Q: What surface of the target does the binder cover? The target is a pseudouridine synthase RsuA/RluA-like domain-containing protein from Prymnesiophyceae, and the binder is a nanobody.

Target sequence: RALHVDGALLVVDKGAGLLTVPGIGEAKADCLLSRLADAGHPEVGHAAHRLDRDTSGVLALGRTPAAHRSLCVQFQERRASKRYEALVLGWPAEDAGEVDLPIGKVRRPGGAARMRVAAGAAGAEQARPSVSTWRVLERTSLPDSGVGVARVELVPVTGRAHQLRLHMEAIGHPVLGDELHGSDEAAAAAPRLCLHASALTLDHPDGRSGRVTFRSAAPF

Starting nanobody: QVQLQESGGGLVQAGGSLRLSCAASRSLSIFNVMNWYRQPPGMQRELVATIFSNGRIFYADSVKGRFTISRDRARNTVYLQMNSLKPEDTGVYYCNAFRFGDDEDYLEEYWGQGTQVTVSS

Predicted complex (target, then binder):
């Protein structure tokens, strides 16, 4: 679903459950890139950043090679500003905070790799500094159980895979519906991962339209 | 570690041809996009040609019809065939690529060291 189209820039609202790019070894990949090609945007050659499969929200794409490079460099240099909205289990005691915990990859028995917070660097290969900030927007409760739920704004300062999900779990407030990194209780509390990329601010890749912001309301 | 190494540059008369090679230290399949740039003397680096992982190709207007980008996945190499060369094609030619970093949501940019192309009149 397109939020914005011009000569250099395509901005879309990615749905949950859709990969941004094809998976490794993918023989038939339903992903955002392939759907864009089918929907009349074959000029989009590749993504400049990605969201998790189950994360929804704003995603920017370059329509020319120059625009694509501009976007890639902006994300690499942290000149693009991303904001997310999530529902998390429980009420954080503070209204806002920072999570500064390294994240690495762990290969499990049976061959599958998984991202994990590397507490003290033990057990996680290639752990790297990872920082997220969070701020409580609203505290509510689940209607049936009365268990606390908080709506939070999340800002990933770094861009590690699954970073926001891992960081919120690490501070005891897993994202609702997270079947991979959350508790059984959090996973069962919602029918989807309640994580949404709600705003993206970047320098327009045309080099003359200045700094622009694109928004999408969380669907949960 | 990803490394890109250009070769094939040199001195050539106007109207001649050269083929540049960019050898990657990793499979070409890891790259989202590979580009050729050039930097003419005293000027900024400019895009020459692009090949995306899905095979889509773009050329700068100044080289369209004269240059051809291609790849050999078996040799992990991207080529730039340059025909009908002109003195204004003189410059340092750079191989450039992007890939998603290991376990990152953003792409990483890689540059080769460059290879000099000089077209004499």
């Amino acid at each position: 679903r397109a939020l914005h189209v011009d000569g250099a820039l395509l901005v879309v609202d990615k749905g949950a459950g859709l990969l941004t790019v094809p998976g490794i070894g993918e023989a038939k990949a339903d992903c955002l890139l392939s759907r864009l090609a089918d929907a009349g945007h074959p000029e989009v050659g590749h993504a400049a950043h990605r969201l998790d499969r189950d994360t929804s929200g704003v995603l920017a794409l370059g329509r020319t090679p120059a625009a694509h490079r501009s976007l890639c460099v902006q994300f690499q240099e942290r000149r693009a500003s991303k904001r997310y909205e999530a529902l998390v289990l429980g009420w954080p005691a503070e209204d806002a905070g920072e999570v500064d915990l390294p994240i690495g990859k762990v290969r499990r028995p049976g061959g599958a790799a998984r991202m994990r917070v590397a507490a003290g660097a033990a057990g996680a290969e290639q752990a790297r500094p990872s920082v997220s900030t969070w701020r409580v927007l609203e505290r509510t409760s689940l209607p049936d159980s009365g268990v606390g739920v908080a709506r939070v704004e999340l800002v990933p300062v770094t861009g590690r895979a699954h970073q926001l999900r891992l960081h919120m779990e690490a501070i005891g407030h897993p994202v609702l519906g997270d079947e991979l990194h959350g508790s059984d209780e959090a996973a069962a509390a919602a029918p989807r991962l309640c994580l949404h990329a709600s705003a993206l601010t970047l320098d327009h890749p045309d080099g003359r339209s200045g700094r622009v912001t694109f928004r999408s309301a969380a669907p949960f | 570690q990803v490394q890109l190494q250009e070769s094939g540059g040199g001195l050539v008369q106007a109207g001649g041809s050269l083929r540049l090679s960019c050898a990657a230290s990793r499979s070409l399949s890891i790259f989202n996009v590979m580009n050729w740039y050039r930097q003419p003397p005293g000027m900024q680096r400019e895009l020459v040609a692009t090949i995306f992982s899905n095979g889509r190709i773009f050329y700068a207007d100044s080289v369209k019809g004269r240059f051809t980008i291609s790849r050999d996945r078996a040799r992990n190499t991207v080529y730039l065939q340059m025909n009908s060369l002109k003195p204004e094609d003189t410059g340092v030619y750079y191989c450039n690529a992007f890939r998603f970093g290991d376990d990152e949501d953003y792409l990483e940019e890689y540059w080769g060291q460059g290879t000099q192309v000089t077209v004499s009149s």

A: It covers a helical face, including the target's P65, H68, R69 and C72, the neighbouring loop from P42 to R50, and a basic patch around K105, R128 and R160. The nanobody's CDR2 lies near P65, while CDR3 reaches from the helix to the basic patch. Numbering is sequential along each chain, with no antibody scheme. The structures and the shifts in binding all come from computation, not measurement.

Q: With F52->L/Y106->L in the nanobody, is binding tightened or loosened?

A: Greatly loosened, by the look of the prediction. In the starting design, F52 in CDR2 rests against the target's G45, H46, P65 and H68, and Y106 in CDR3 against its F75 and G159. Leucine is still hydrophobic but lacks a flat ring. The mutant has no reliable pose, and the two changes cannot be judged separately.

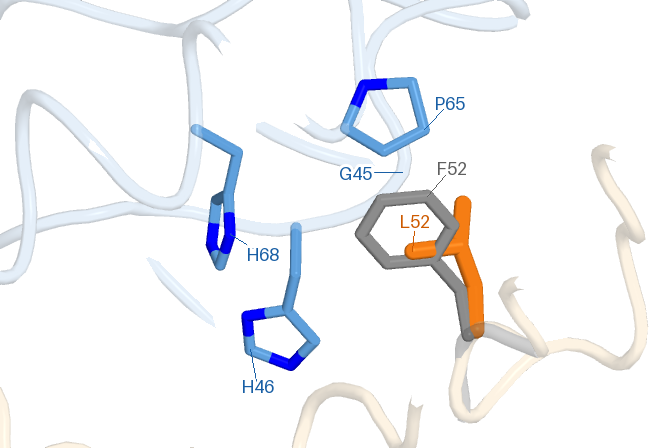
F52->L, laid onto the earlier pose near the target's G45, H46, P65 and H68, with the old side chain gray, the new one orange and target residues blue. Each close-up shows one of several predicted models, with close polar atoms joined by dashes; a bond that most other predictions lack is treated as absent in the text.

Q: Does F52->S/F100->E/Y106->G compromise recognition of the target?

A: Yes, predicted recognition suffers badly. Three rings go at once, including F100 in CDR3, which lies against the target's V21, H49 and R50. Losing so much packing surface is a plausible cause, but the placement is too uncertain to read new contacts.

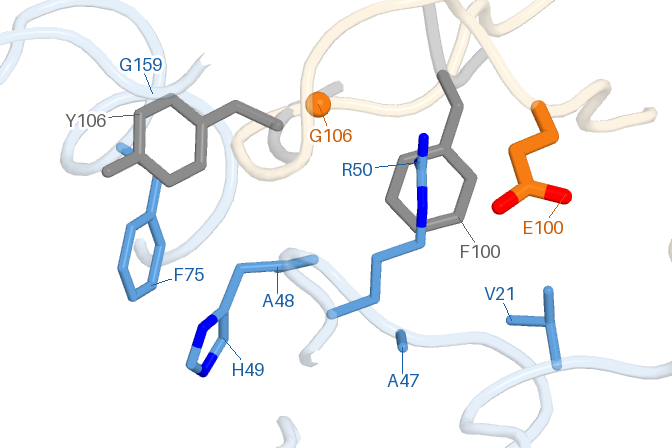
F100->E and Y106->G near the target's V21, H49, R50, F75 and G159.

Q: Choose one label for E109->W: beneficial, detrimental, or neutral.

A: Detrimental, and strongly so in the model. E109 in CDR3 forms a salt bridge with the target's R69, whereas tryptophan leans on its C72 and Q76. The nanobody's F100 gains contacts, but its T50 loses the target's P65 and its F52 loses H68. The added packing seems a poor trade for the charge pair.

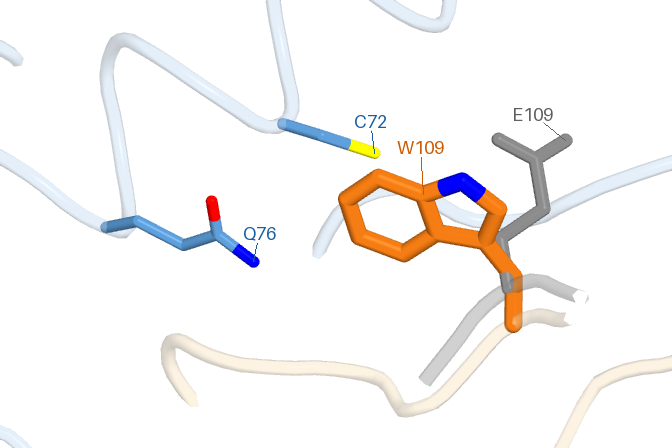
E109->W beside the target's C72 and Q76, with the old binder laid onto the new pose.

Q: Does F100->E/D105->N/E109->Y tighten or loosen binding?

A: It is predicted to loosen it, and the nanobody docks differently. E100 gains a salt bridge to the target's R50 but loses H49. The nanobody's D105 had paired with R50 and made backbone hydrogen bonds to R50 and G159; asparagine instead meets the target's F75 and K82. Y109 trades the R69 bridge for contact with H68 and C72. No single change can take the blame.

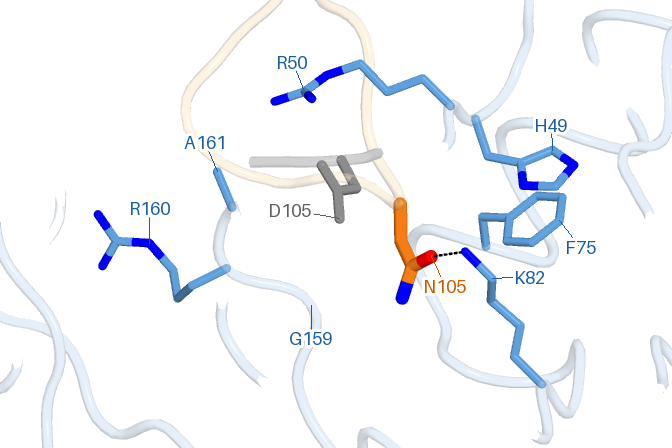
D105->N among the target's R50, F75, K82 and G159.

Q: Is recognition compromised by F100->Y?

A: Yes, severely, according to the prediction. Tyrosine touches the same target residues as phenylalanine, V21, H49 and R50, and the only contact lost is between the nanobody's E104 and the target's R160. The hydroxyl may be poorly accommodated, but the contacts do not explain so large a drop.

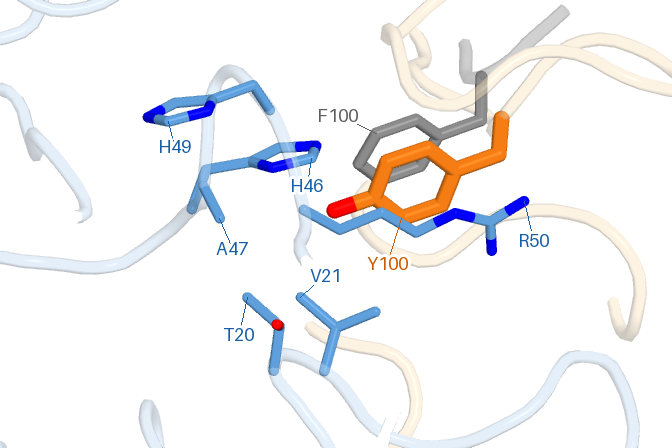
F100->Y beside the target's V21, H49 and R50.

Q: Is T50->M beneficial, detrimental, or neutral?

A: Detrimental, as modelled. The nanobody's T50 in CDR2 sits against the target's P65. The longer methionine reaches G45 instead, and the pose shifts. Despite gains in CDR3, the nanobody's V33 and F52 lose the target's H68, and its F98 loses R69. A compact side chain probably lets the helix sit closer.

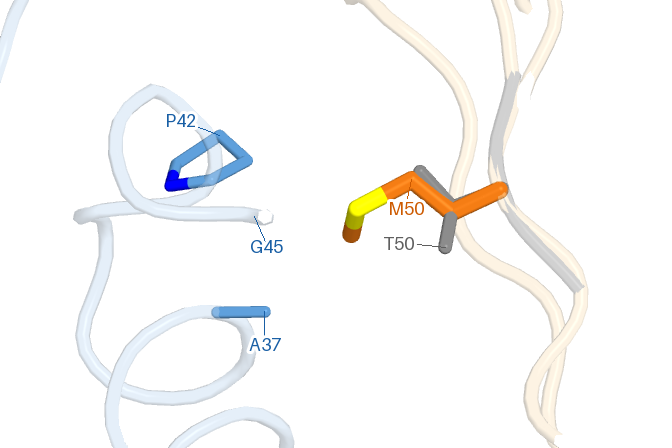
T50->M near the target's P42 and G45, with the old binder laid onto the new pose.

Q: With F52->V/D102->E/D105->V, is binding tighter or looser?

A: Tighter, the model suggests, so this mutant becomes the running best. V52 keeps the target's G45 and H46 but gives up P65 and H68. In CDR3, D102 only grazed the target's R128 and R160, while the longer glutamate forms a salt bridge with its K105. V105 keeps the backbone bonds to R50 and G159 and packs against both. It gives up a salt bridge to R50, but also removes a negative charge from beside the target's D52. Either CDR3 change could help, though neither is isolated.

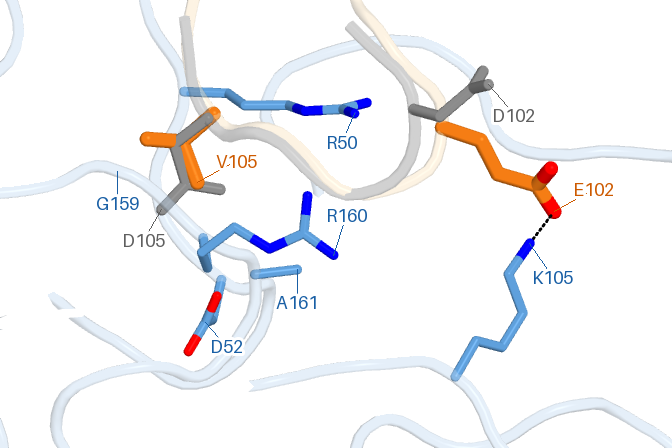
D105->V and D102->E near the target's R50, D52, K105 and G159.

Q: On that running best, does N32->S/V33->T/V105->D compromise recognition?

A: Yes, a large loss is predicted. In CDR1, S32 still touches the target's H46, as asparagine did, but T33 loses V33's packing on H46 and only brushes H68. Aspartate at 105 keeps the backbone bonds but sits near the target's D52 again, now without a bridge to R50. Repulsion may contribute, as may the thinner CDR1 packing.

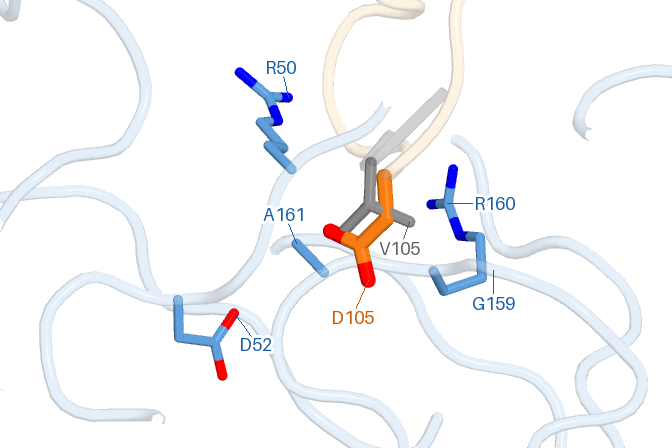
V105->D beside the target's R50, D52 and G159.

Q: Which label fits R56->K/F100->Y/V105->D: beneficial, detrimental, or neutral?

A: Heavily detrimental in the prediction, with no dependable pose. R56 in CDR2 had lain against the target's P42 and E43; lysine keeps its charge but lacks the flat guanidinium group. Since F100->Y has fared badly alone and V105->D in company, this says little about lysine.

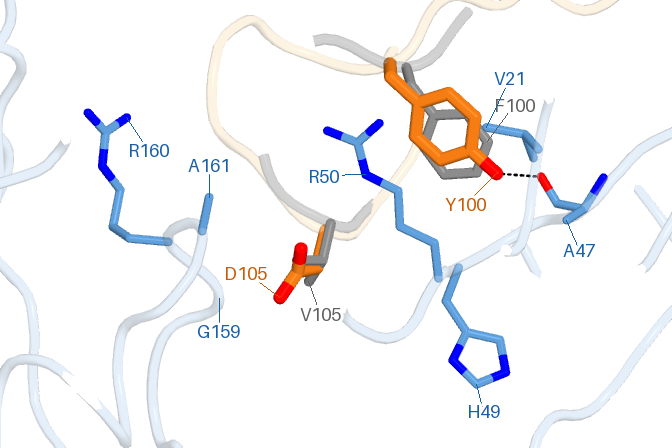
V105->D and F100->Y near the target's V21, H49, R50 and G159.

Q: Does V52->Y tighten or loosen binding?

A: Seemingly neither, in the model, and the running best stands. Valine touches the target's G45 and H46, while the larger tyrosine touches only G45. The position appears to tolerate quite different sizes.

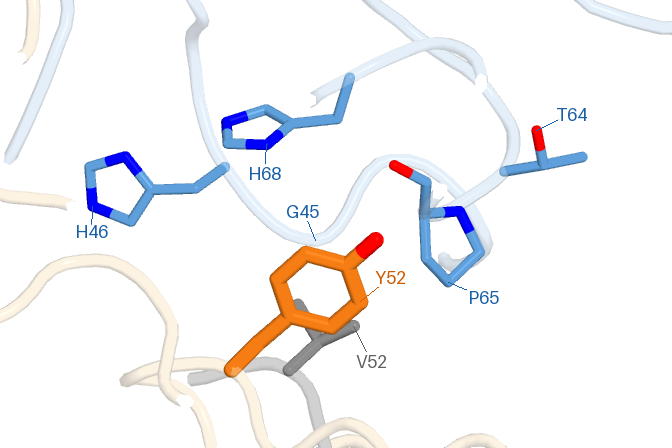
V52->Y near the target's G45 and H46.

Q: Does V52->Y/F100->W compromise recognition?

A: No, predicted recognition improves, and both changes enter the running best. Y52 touches the target's G45 and H46, as valine did. W100 keeps H49 and R50 and exchanges V21 for A47, while the nanobody's V33 loses H68. Because V52->Y alone is neutral, tryptophan is the likelier source of the gain, at least alongside Y52. Its broad ring may fit this loop well without placing a hydroxyl where tyrosine would.

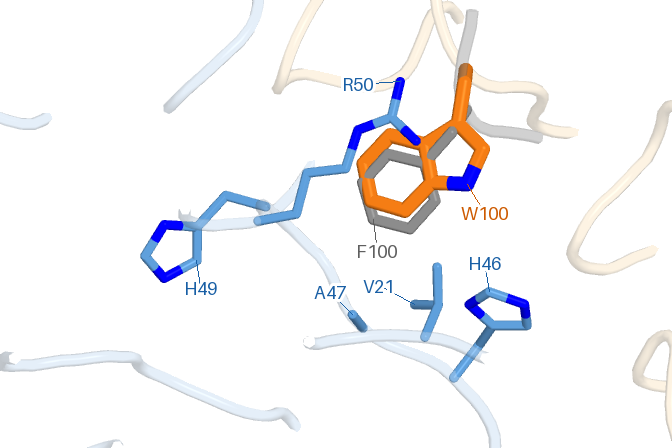
F100->W among the target's V21, A47, H49 and R50.

Q: Would you call R56->P/V105->A beneficial, detrimental, or neutral?

A: Detrimental, by a wide computed margin. R56 packs against the target's P42 and hydrogen-bonds to its backbone, whereas proline scarcely reaches it. A105 retains the backbone bonds to R50 and G159 but loses valine's packing on them. Either loss could matter, and gains elsewhere do not compensate.

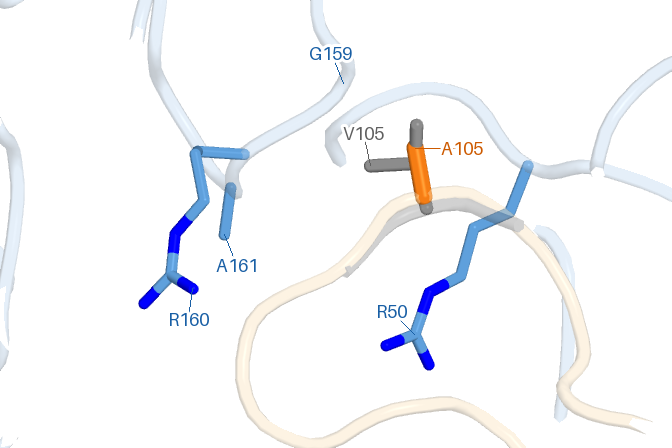
V105->A beside the target's R50 and G159.

Q: With E108->R, is binding tightened or loosened?

A: Tightened, going by the prediction, and this becomes the running best. E108 in CDR3 hardly meets the target's Q76, while arginine packs against it. The longer reach may explain the gain, as may easing the negative charge of a very acidic CDR3. No new salt bridge appears.

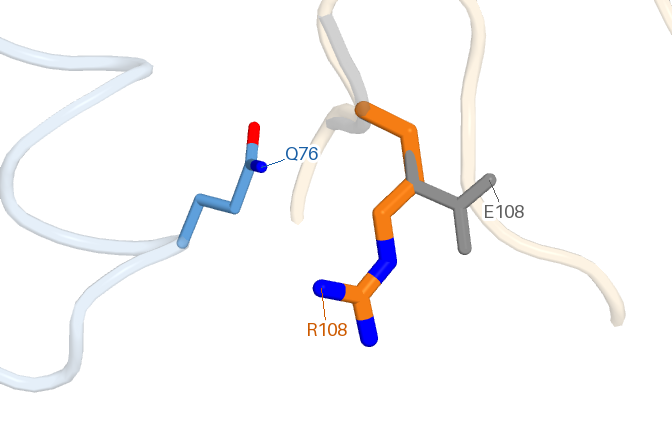
E108->R beside the target's Q76.

Q: Is recognition compromised by E102->R/V105->Y/R108->G?

A: Yes, the modelled loss is large, and the pose shifts. In the running best, E102 pairs with the target's R128; arginine brings a positive charge to that basic patch and makes only glancing contacts. Y105 abandons the backbone bonds to R50 and G159, moving to R128, P129 and R160, and G108 all but loses Q76. The nanobody's D103 also loses the target's K105, M115 and A161. The changes seem to dislodge the CDR3 tip, though their shares are unknown.

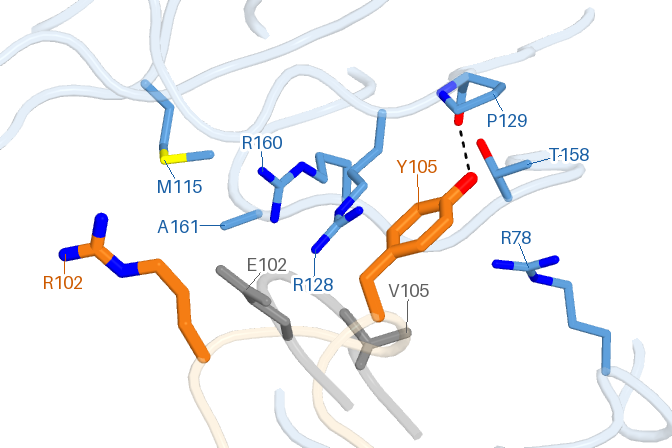
V105->Y and E102->R near the target's M115, R128, P129 and R160, with the old binder laid onto the new pose.

Q: Which design is best overall?

A: The one carrying F52->Y/F100->W/D102->E/D105->V/E108->R relative to the start. Its predicted binding is far better, and its interface is modelled with confidence.

Final nanobody: QVQLQESGGGLVQAGGSLRLSCAASRSLSIFNVMNWYRQPPGMQRELVATIYSNGRIFYADSVKGRFTISRDRARNTVYLQMNSLKPEDTGVYYCNAFRWGEDEVYLREYWGQGTQVTVSS

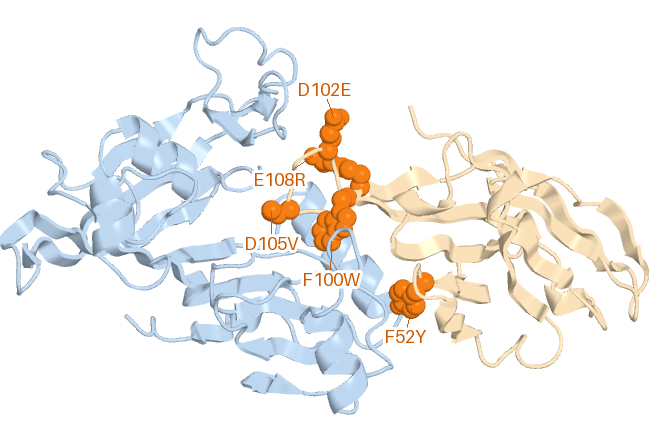
The whole final complex, with the target pale blue, the binder pale orange and side chains that differ from the start as orange spheres.

Q: What does this target want from a binder?

A: The predictions favor an interface carried mainly by CDR3. Its acids belong opposite positive charges: the nanobody's E102, D103 and E109 face the target's R128, K105 and R69. Position 105, near the target's D52, appears to suit a compact hydrophobic valine that keeps the backbone bonds to R50 and G159. Tryptophan is favored at 100, against the target's A47, H49 and R50, and arginine at 108, against Q76. The nanobody's F98, Y106 and L107 supply further packing, while CDR2 keeps a small T50 on the target's P65 and R56 on P42. Position 52 accepts valine or tyrosine.

The clearest things to avoid are tyrosine at 100, methionine at 50 and tryptophan at 109, each unfavorable alone in the model. Removing the ring at 106, shortening 56, reversing the charge at 102, or replacing V105 with aspartate, alanine or tyrosine also looks risky, though that evidence comes only from combined changes.